The target is cyanate hydratase from Actinomycetota.

Target sequence: MPTRLDARRAVLAAKKRLGLRWATIADGLGRSVEWTVSALLGQQTLTEQQAVTAGELLELDTGTVEALLLPPVRGADAVDTTDPLVYRLAEVVQVYGTTISELVREEFGDGIVSAIDFELGLERVPDPKGDRAVITLNGKFLPYGPGDDRTA

Starting binder: SKPKIYFPVMVQSLKRENPEGKKLVEEMKEIAKEMEEKGYSEELVKKFREKLEKLKKLWEKSDPPKHVKKRMEEFGVDDEKVYEVIKNIN

All structures here are modelled, and every gain or loss in binding is a judgment from a prediction of the interface, with nothing measured.

The first step mutates R to V at position 16, in the binder's first helix, and is predicted to impair binding. R16 forms a salt bridge with the target's D27, whereas the valine variant has no reliable placement. Valine is short and uncharged, so losing that bridge is a likely cause. The starting design stays as the template.

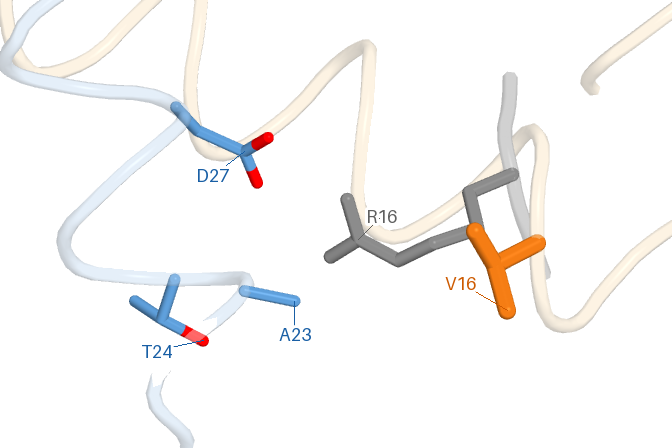
R to V at position 16, overlaid on the earlier pose near target A23, T24 and D27, with the old side chain gray, the new one orange and target residues blue. In every panel, a dashed line is a polar contact in that particular model; the text counts only contacts that most of the models share.

Q to R at position 12, a turn earlier in the same helix, ranks far higher. Glutamine only rests against target D27, while arginine keeps that contact and hydrogen bonds to the D27 backbone, probably helped by its longer reach. Binder Y6 also gains packing and a hydrogen bond with target E56. This becomes the template.

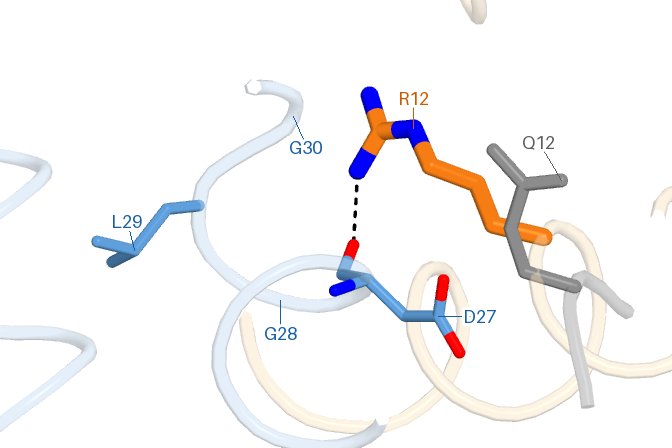
Q to R at position 12, with target D27, G28, L29 and G30.

Changing R to Y at position 12 is predicted to destabilize the complex severely. The variant cannot be placed with confidence. A rigid, neutral ring may be unable to follow arginine's path to the D27 backbone, and R12 stays.

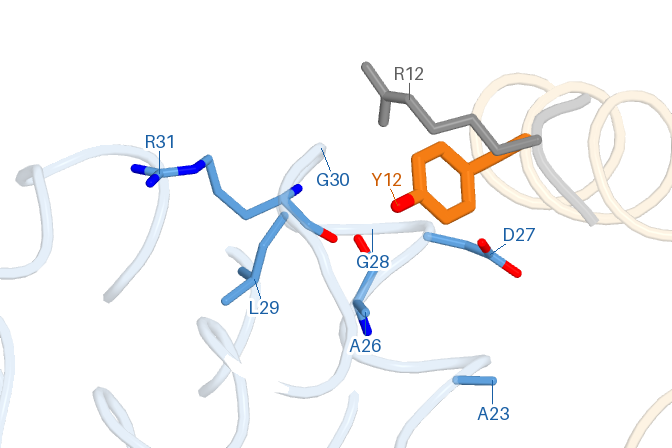
R to Y at position 12, overlaid on the earlier pose, with target A23 and A26 through R31.

Next, P to M at position 8 outperforms the template in silico. Proline only grazes target D27, whereas methionine lies against G28. Glycine has no side chain, leaving a patch of helix that a flexible neighbor can cover, and removing proline may also help the binder's first helix. M8 is carried forward.

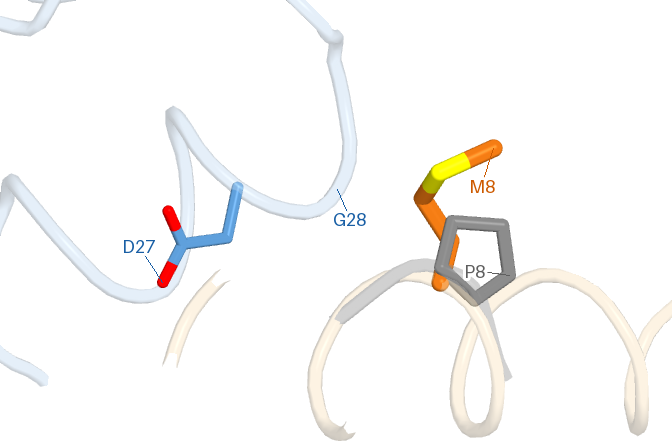
P to M at position 8, with target D27 and G28.

With K to I at position 2, the ranking is essentially unchanged. Isoleucine still touches target E56 but gives up lysine's salt bridge. Meanwhile, binder R12 and E17 gain salt bridges to target D27 and R21, respectively, and binder P65 leaves target T24. The charge at position 2 looks dispensable, but the template keeps K2.

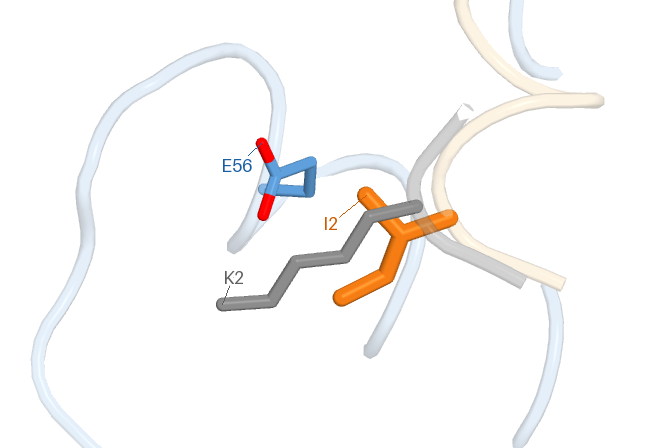
K to I at position 2, with target E56.

Combining R to S at position 12 with R to L at position 16 ranks far lower. The binder shifts: S12 hydrogen bonds to target T24 and D27, and L16 meets A23 in place of the D27 salt bridge. Binder M8 and V9 find new packing, but Y6 loses target E56 and L57. The new contacts apparently cannot make up for the old arrangement, and neither mutation is kept.

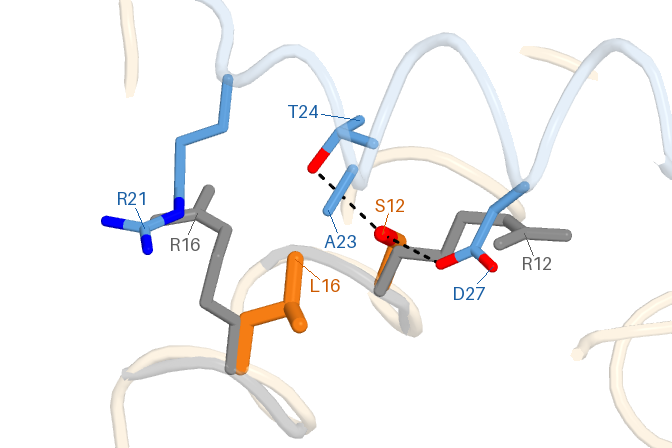
R to S at position 12 and R to L at position 16, with the old binder overlaid on the new pose by target R21, A23, T24 and D27.

R to Q at position 12, together with V to A at position 68, underperforms badly in silico. Glutamine stays against target D27 but loses the backbone hydrogen bond and the contact with G30. In the binder's fourth helix, V68 brushes target L20 and T24, while alanine makes no lasting contact. Nearby, binder H67 loses target L18, and R71 switches its salt bridge from E56 to E59. This step alone cannot apportion the blame, and the pair is dropped.

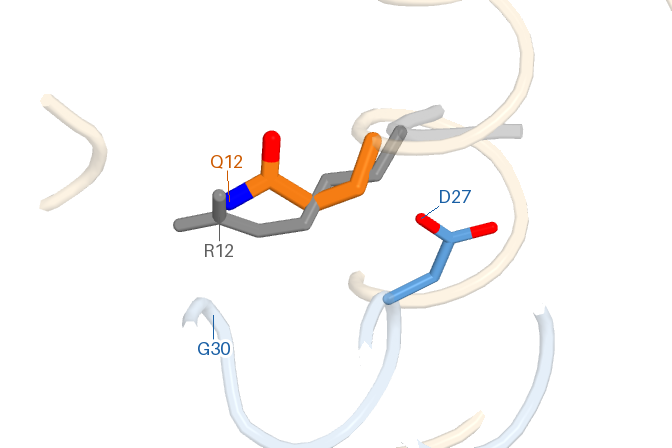
R to Q at position 12, with target D27 and G30.

Mutating R to Y at position 16 is predicted to impair binding heavily. Tyrosine hardly reaches target D27, and binder P65 loses T24. As with valine, the salt bridge is gone, which suggests that bulk cannot substitute for charge here. R16 stays.

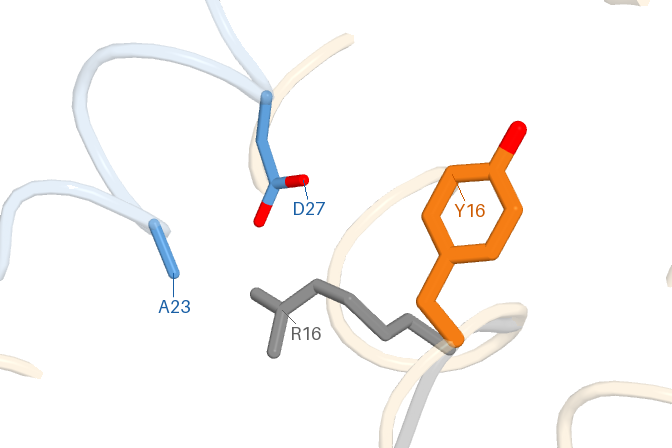
R to Y at position 16, with target A23 and D27.

On its own, R to Q at position 12 ranks about level with the template. Glutamine again keeps only the packing against target D27. That points to the alanine at 68, or the combination, as the problem in the earlier pair. It is also surprising, given arginine's large earlier gain. M8 is now present and may compensate, but the contacts do not settle it. The template retains R12.

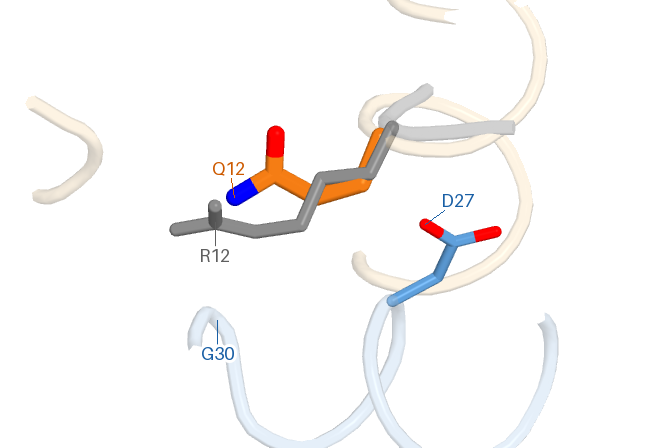
R to Q at position 12, with target D27 and G30.

A step from M to F at position 8 is predicted to destabilize the complex greatly. Methionine's contact with target G28 gives way to an uncertain binding mode. A stiff ring probably cannot lie as closely against the target helix, so M8 remains.

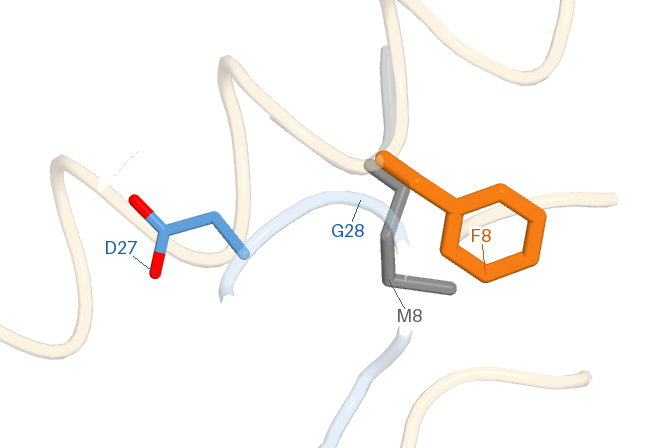
M to F at position 8, with target D27 and G28.

Y to E at position 6 plus R to F at position 16 ranks far lower. Binder Y6 hydrogen bonds to target E56 and lies against E56 and L57, and R16 pairs with D27, but the double mutant has no dependable pose. Either change could hurt, since one puts a negative charge near E56 and the other removes a salt bridge. Both are discarded.

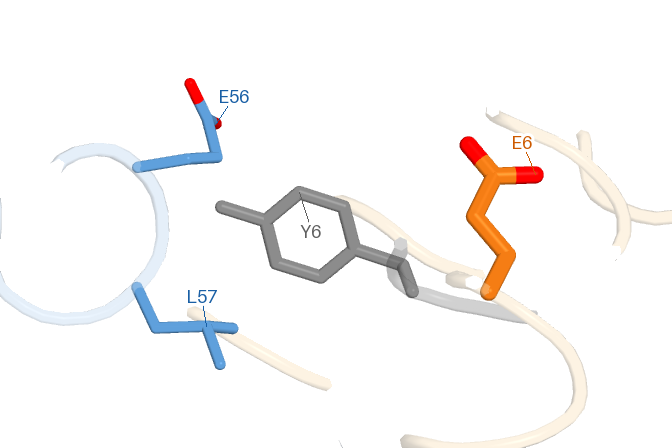
Y to E at position 6, overlaid on the earlier pose, with target E56 and L57.

I to M at position 5, also in the first helix, underperforms by a wide margin in silico. Both side chains touch target T53, E56 and L57, so the contacts do not explain the loss. A compact, branched residue may simply fit better, and I5 stays.

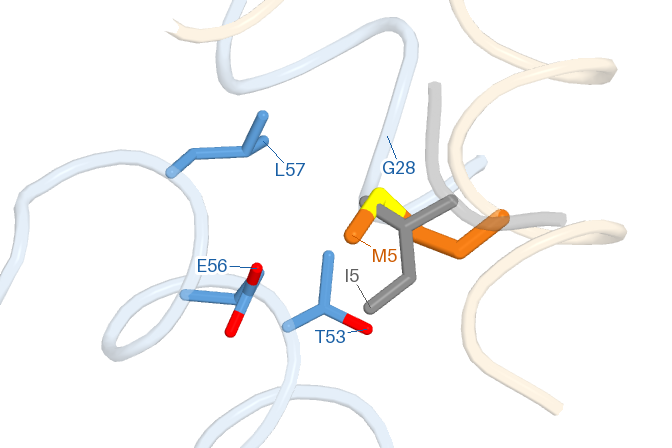
I to M at position 5, with target G28, T53, E56 and L57.

Pairing M to L at position 8 with R to F at position 71 is predicted to impair binding sharply. Leucine only skims target D27 and G28. In the fourth helix, phenylalanine gives up R71's salt bridge to target E56 and finds no steady partner. Binder Y6 also loses E56, and R12 loses G30. Poorer packing and the lost charge could both matter, and the template is unchanged.

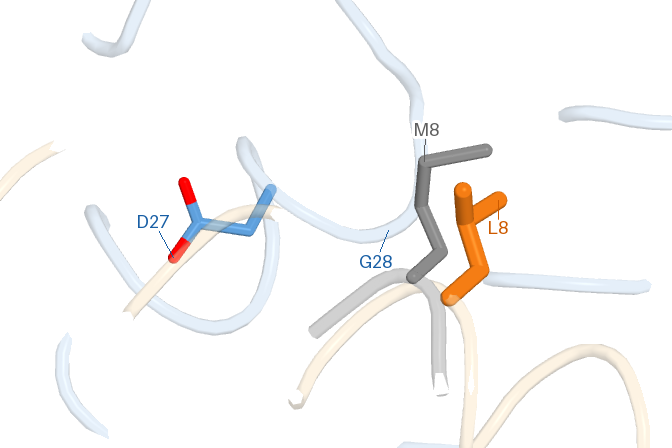
M to L at position 8, with target D27 and G28.

Y to V at position 6 ranks far lower and is not kept. The variant has no trustworthy placement. Valine lacks both the hydroxyl that bonds to target E56 and the broad ring that covers L57. The earlier glutamate also lacked that ring, consistent with a need for aromatic surface.

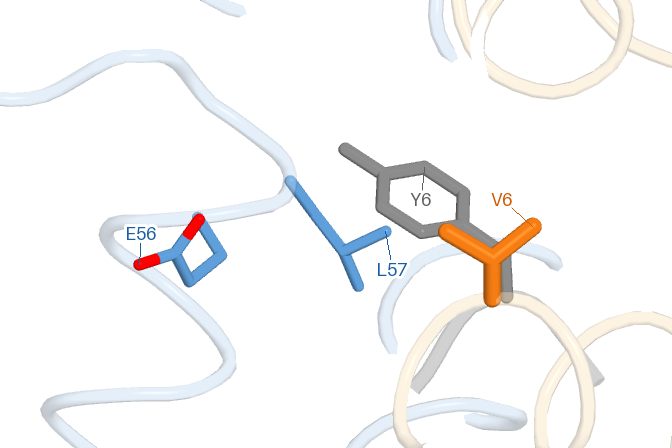
Y to V at position 6, with target E56 and L57.

Changing V to Y at position 68 is predicted to destabilize the complex substantially. Valine's light touch becomes fuller contact with target L20, T24 and L57, but binder P65 loses T24. The ring may crowd its neighbors. Taken with the alanine result, this suggests that a medium size suits the position, and V68 stays.

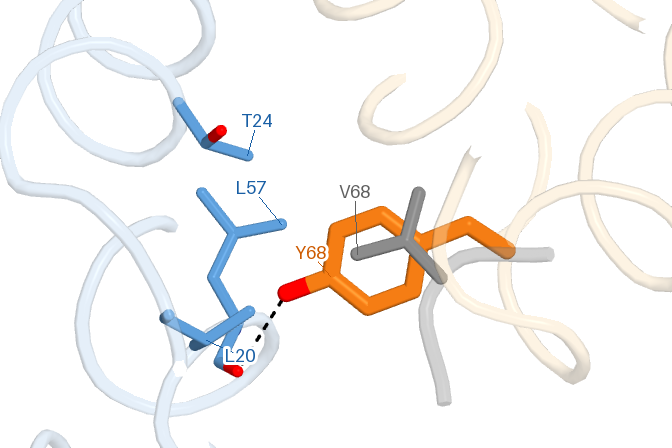
V to Y at position 68, with target L20, T24 and L57.

E to D at position 17, in the first helix, makes no appreciable difference in silico. Neither acid contacts the target consistently, which may be why the shorter one is tolerated, although binder P65 again loses target T24. The template keeps E17.

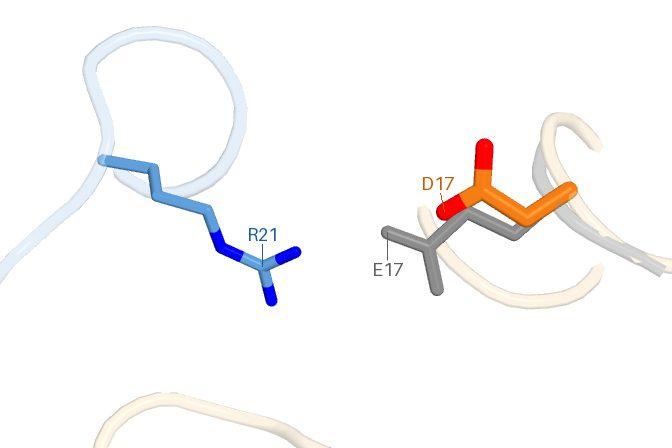
E to D at position 17, with target R21.

K to I at position 2 combined with I to T at position 5 is predicted to improve binding. I2 touches target E56 without a salt bridge. T5 gives up T53, keeps L57 and hydrogen bonds to E56, while binder Y6 lets go of E56. Binder P65 gains target R21, and H67 trades its hydrogen bond to the L57 backbone for one to E59.

Since isoleucine at 2 was neutral alone, the gain probably comes from threonine or the pairing. Threonine keeps isoleucine's branching, which methionine lacked, and adds a hydroxyl. Both mutations enter the template.

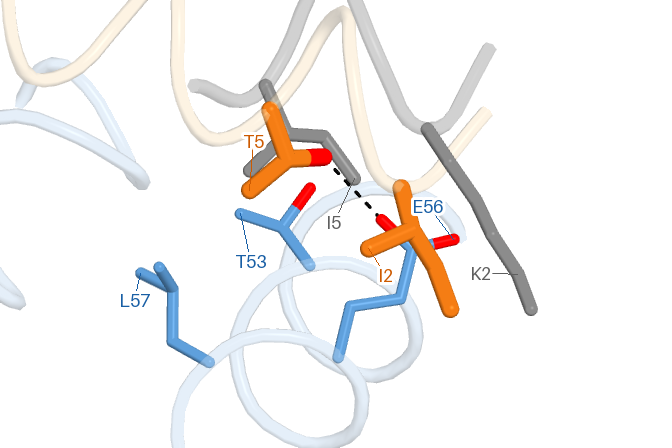
I to T at position 5 and K to I at position 2, with target T53, E56 and L57.

V to Q at position 9 with R to S at position 12 ranks far lower. The binder adopts a different pose. Where V9 lay against target L57, Q9 hydrogen bonds to T24 and the backbones of G19 and R21, and touches L20. S12 meets T24 and bonds to D27, but loses G30. Both variants carrying S12 move the binder, though neither isolates that mutation. The pair is dropped.

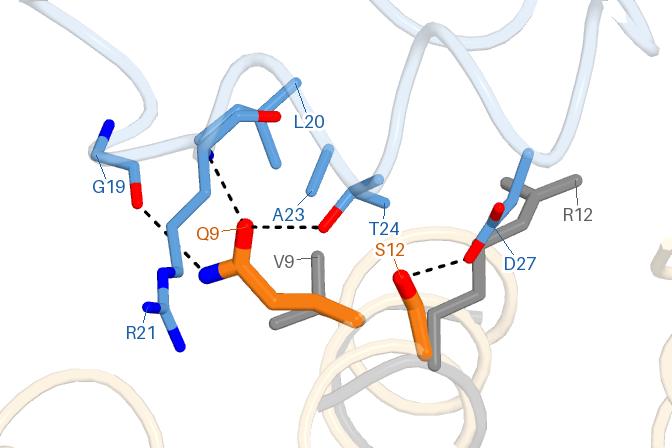
V to Q at position 9 and R to S at position 12, with the old binder overlaid on the new pose by target G19, L20, R21, A23, T24 and D27.

The best design carries K to I at position 2, I to T at position 5, P to M at position 8 and Q to R at position 12. It ranks far higher than the start, with a confidently predicted interface.

Final binder: SIPKTYFMVMVRSLKRENPEGKKLVEEMKEIAKEMEEKGYSEELVKKFREKLEKLKKLWEKSDPPKHVKKRMEEFGVDDEKVYEVIKNIN

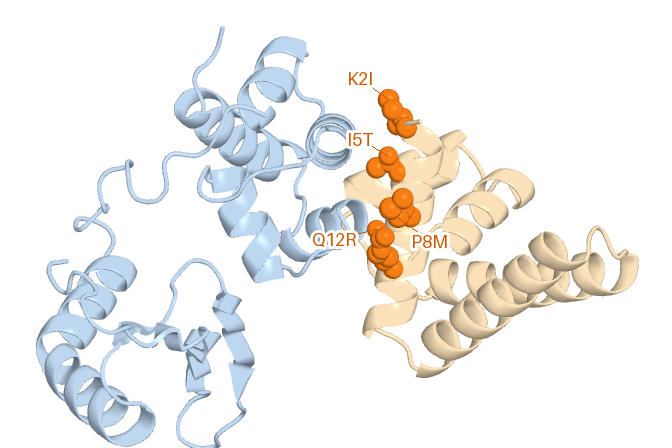
The final complex, with the target pale blue, the binder pale orange and the side chains that differ from the start as orange spheres.

The predictions favor a first helix that engages two acidic sites on the target. At D27, they favor arginine at binder position 16 for the salt bridge, and arginine at 12 for the backbone hydrogen bond, though glutamine does about as well there once M8 is present. At E56 and neighboring L57, they favor a small, branched hydrogen bond donor at 5, tyrosine at 6 and valine at 9, with no need for a charge at 2. Flexible methionine is preferred at 8, although its G28 contact is not evident in the final model.

The binder's loop and fourth helix supply the rest. The D63 backbone bonds to target R21, P65 covers L20, R21 and T24, and H67 rests against L18 and L20 while bonding to E59. These residues were never varied, so their preferences are unknown.

The predictions argue against aromatic rings at 8, 12, 16 and 68, methionine at 5, valine at 6, and removing the charge at 16. Shrinking V68 also looks risky, as does accepting a displaced pose for the sake of new hydrogen bonds.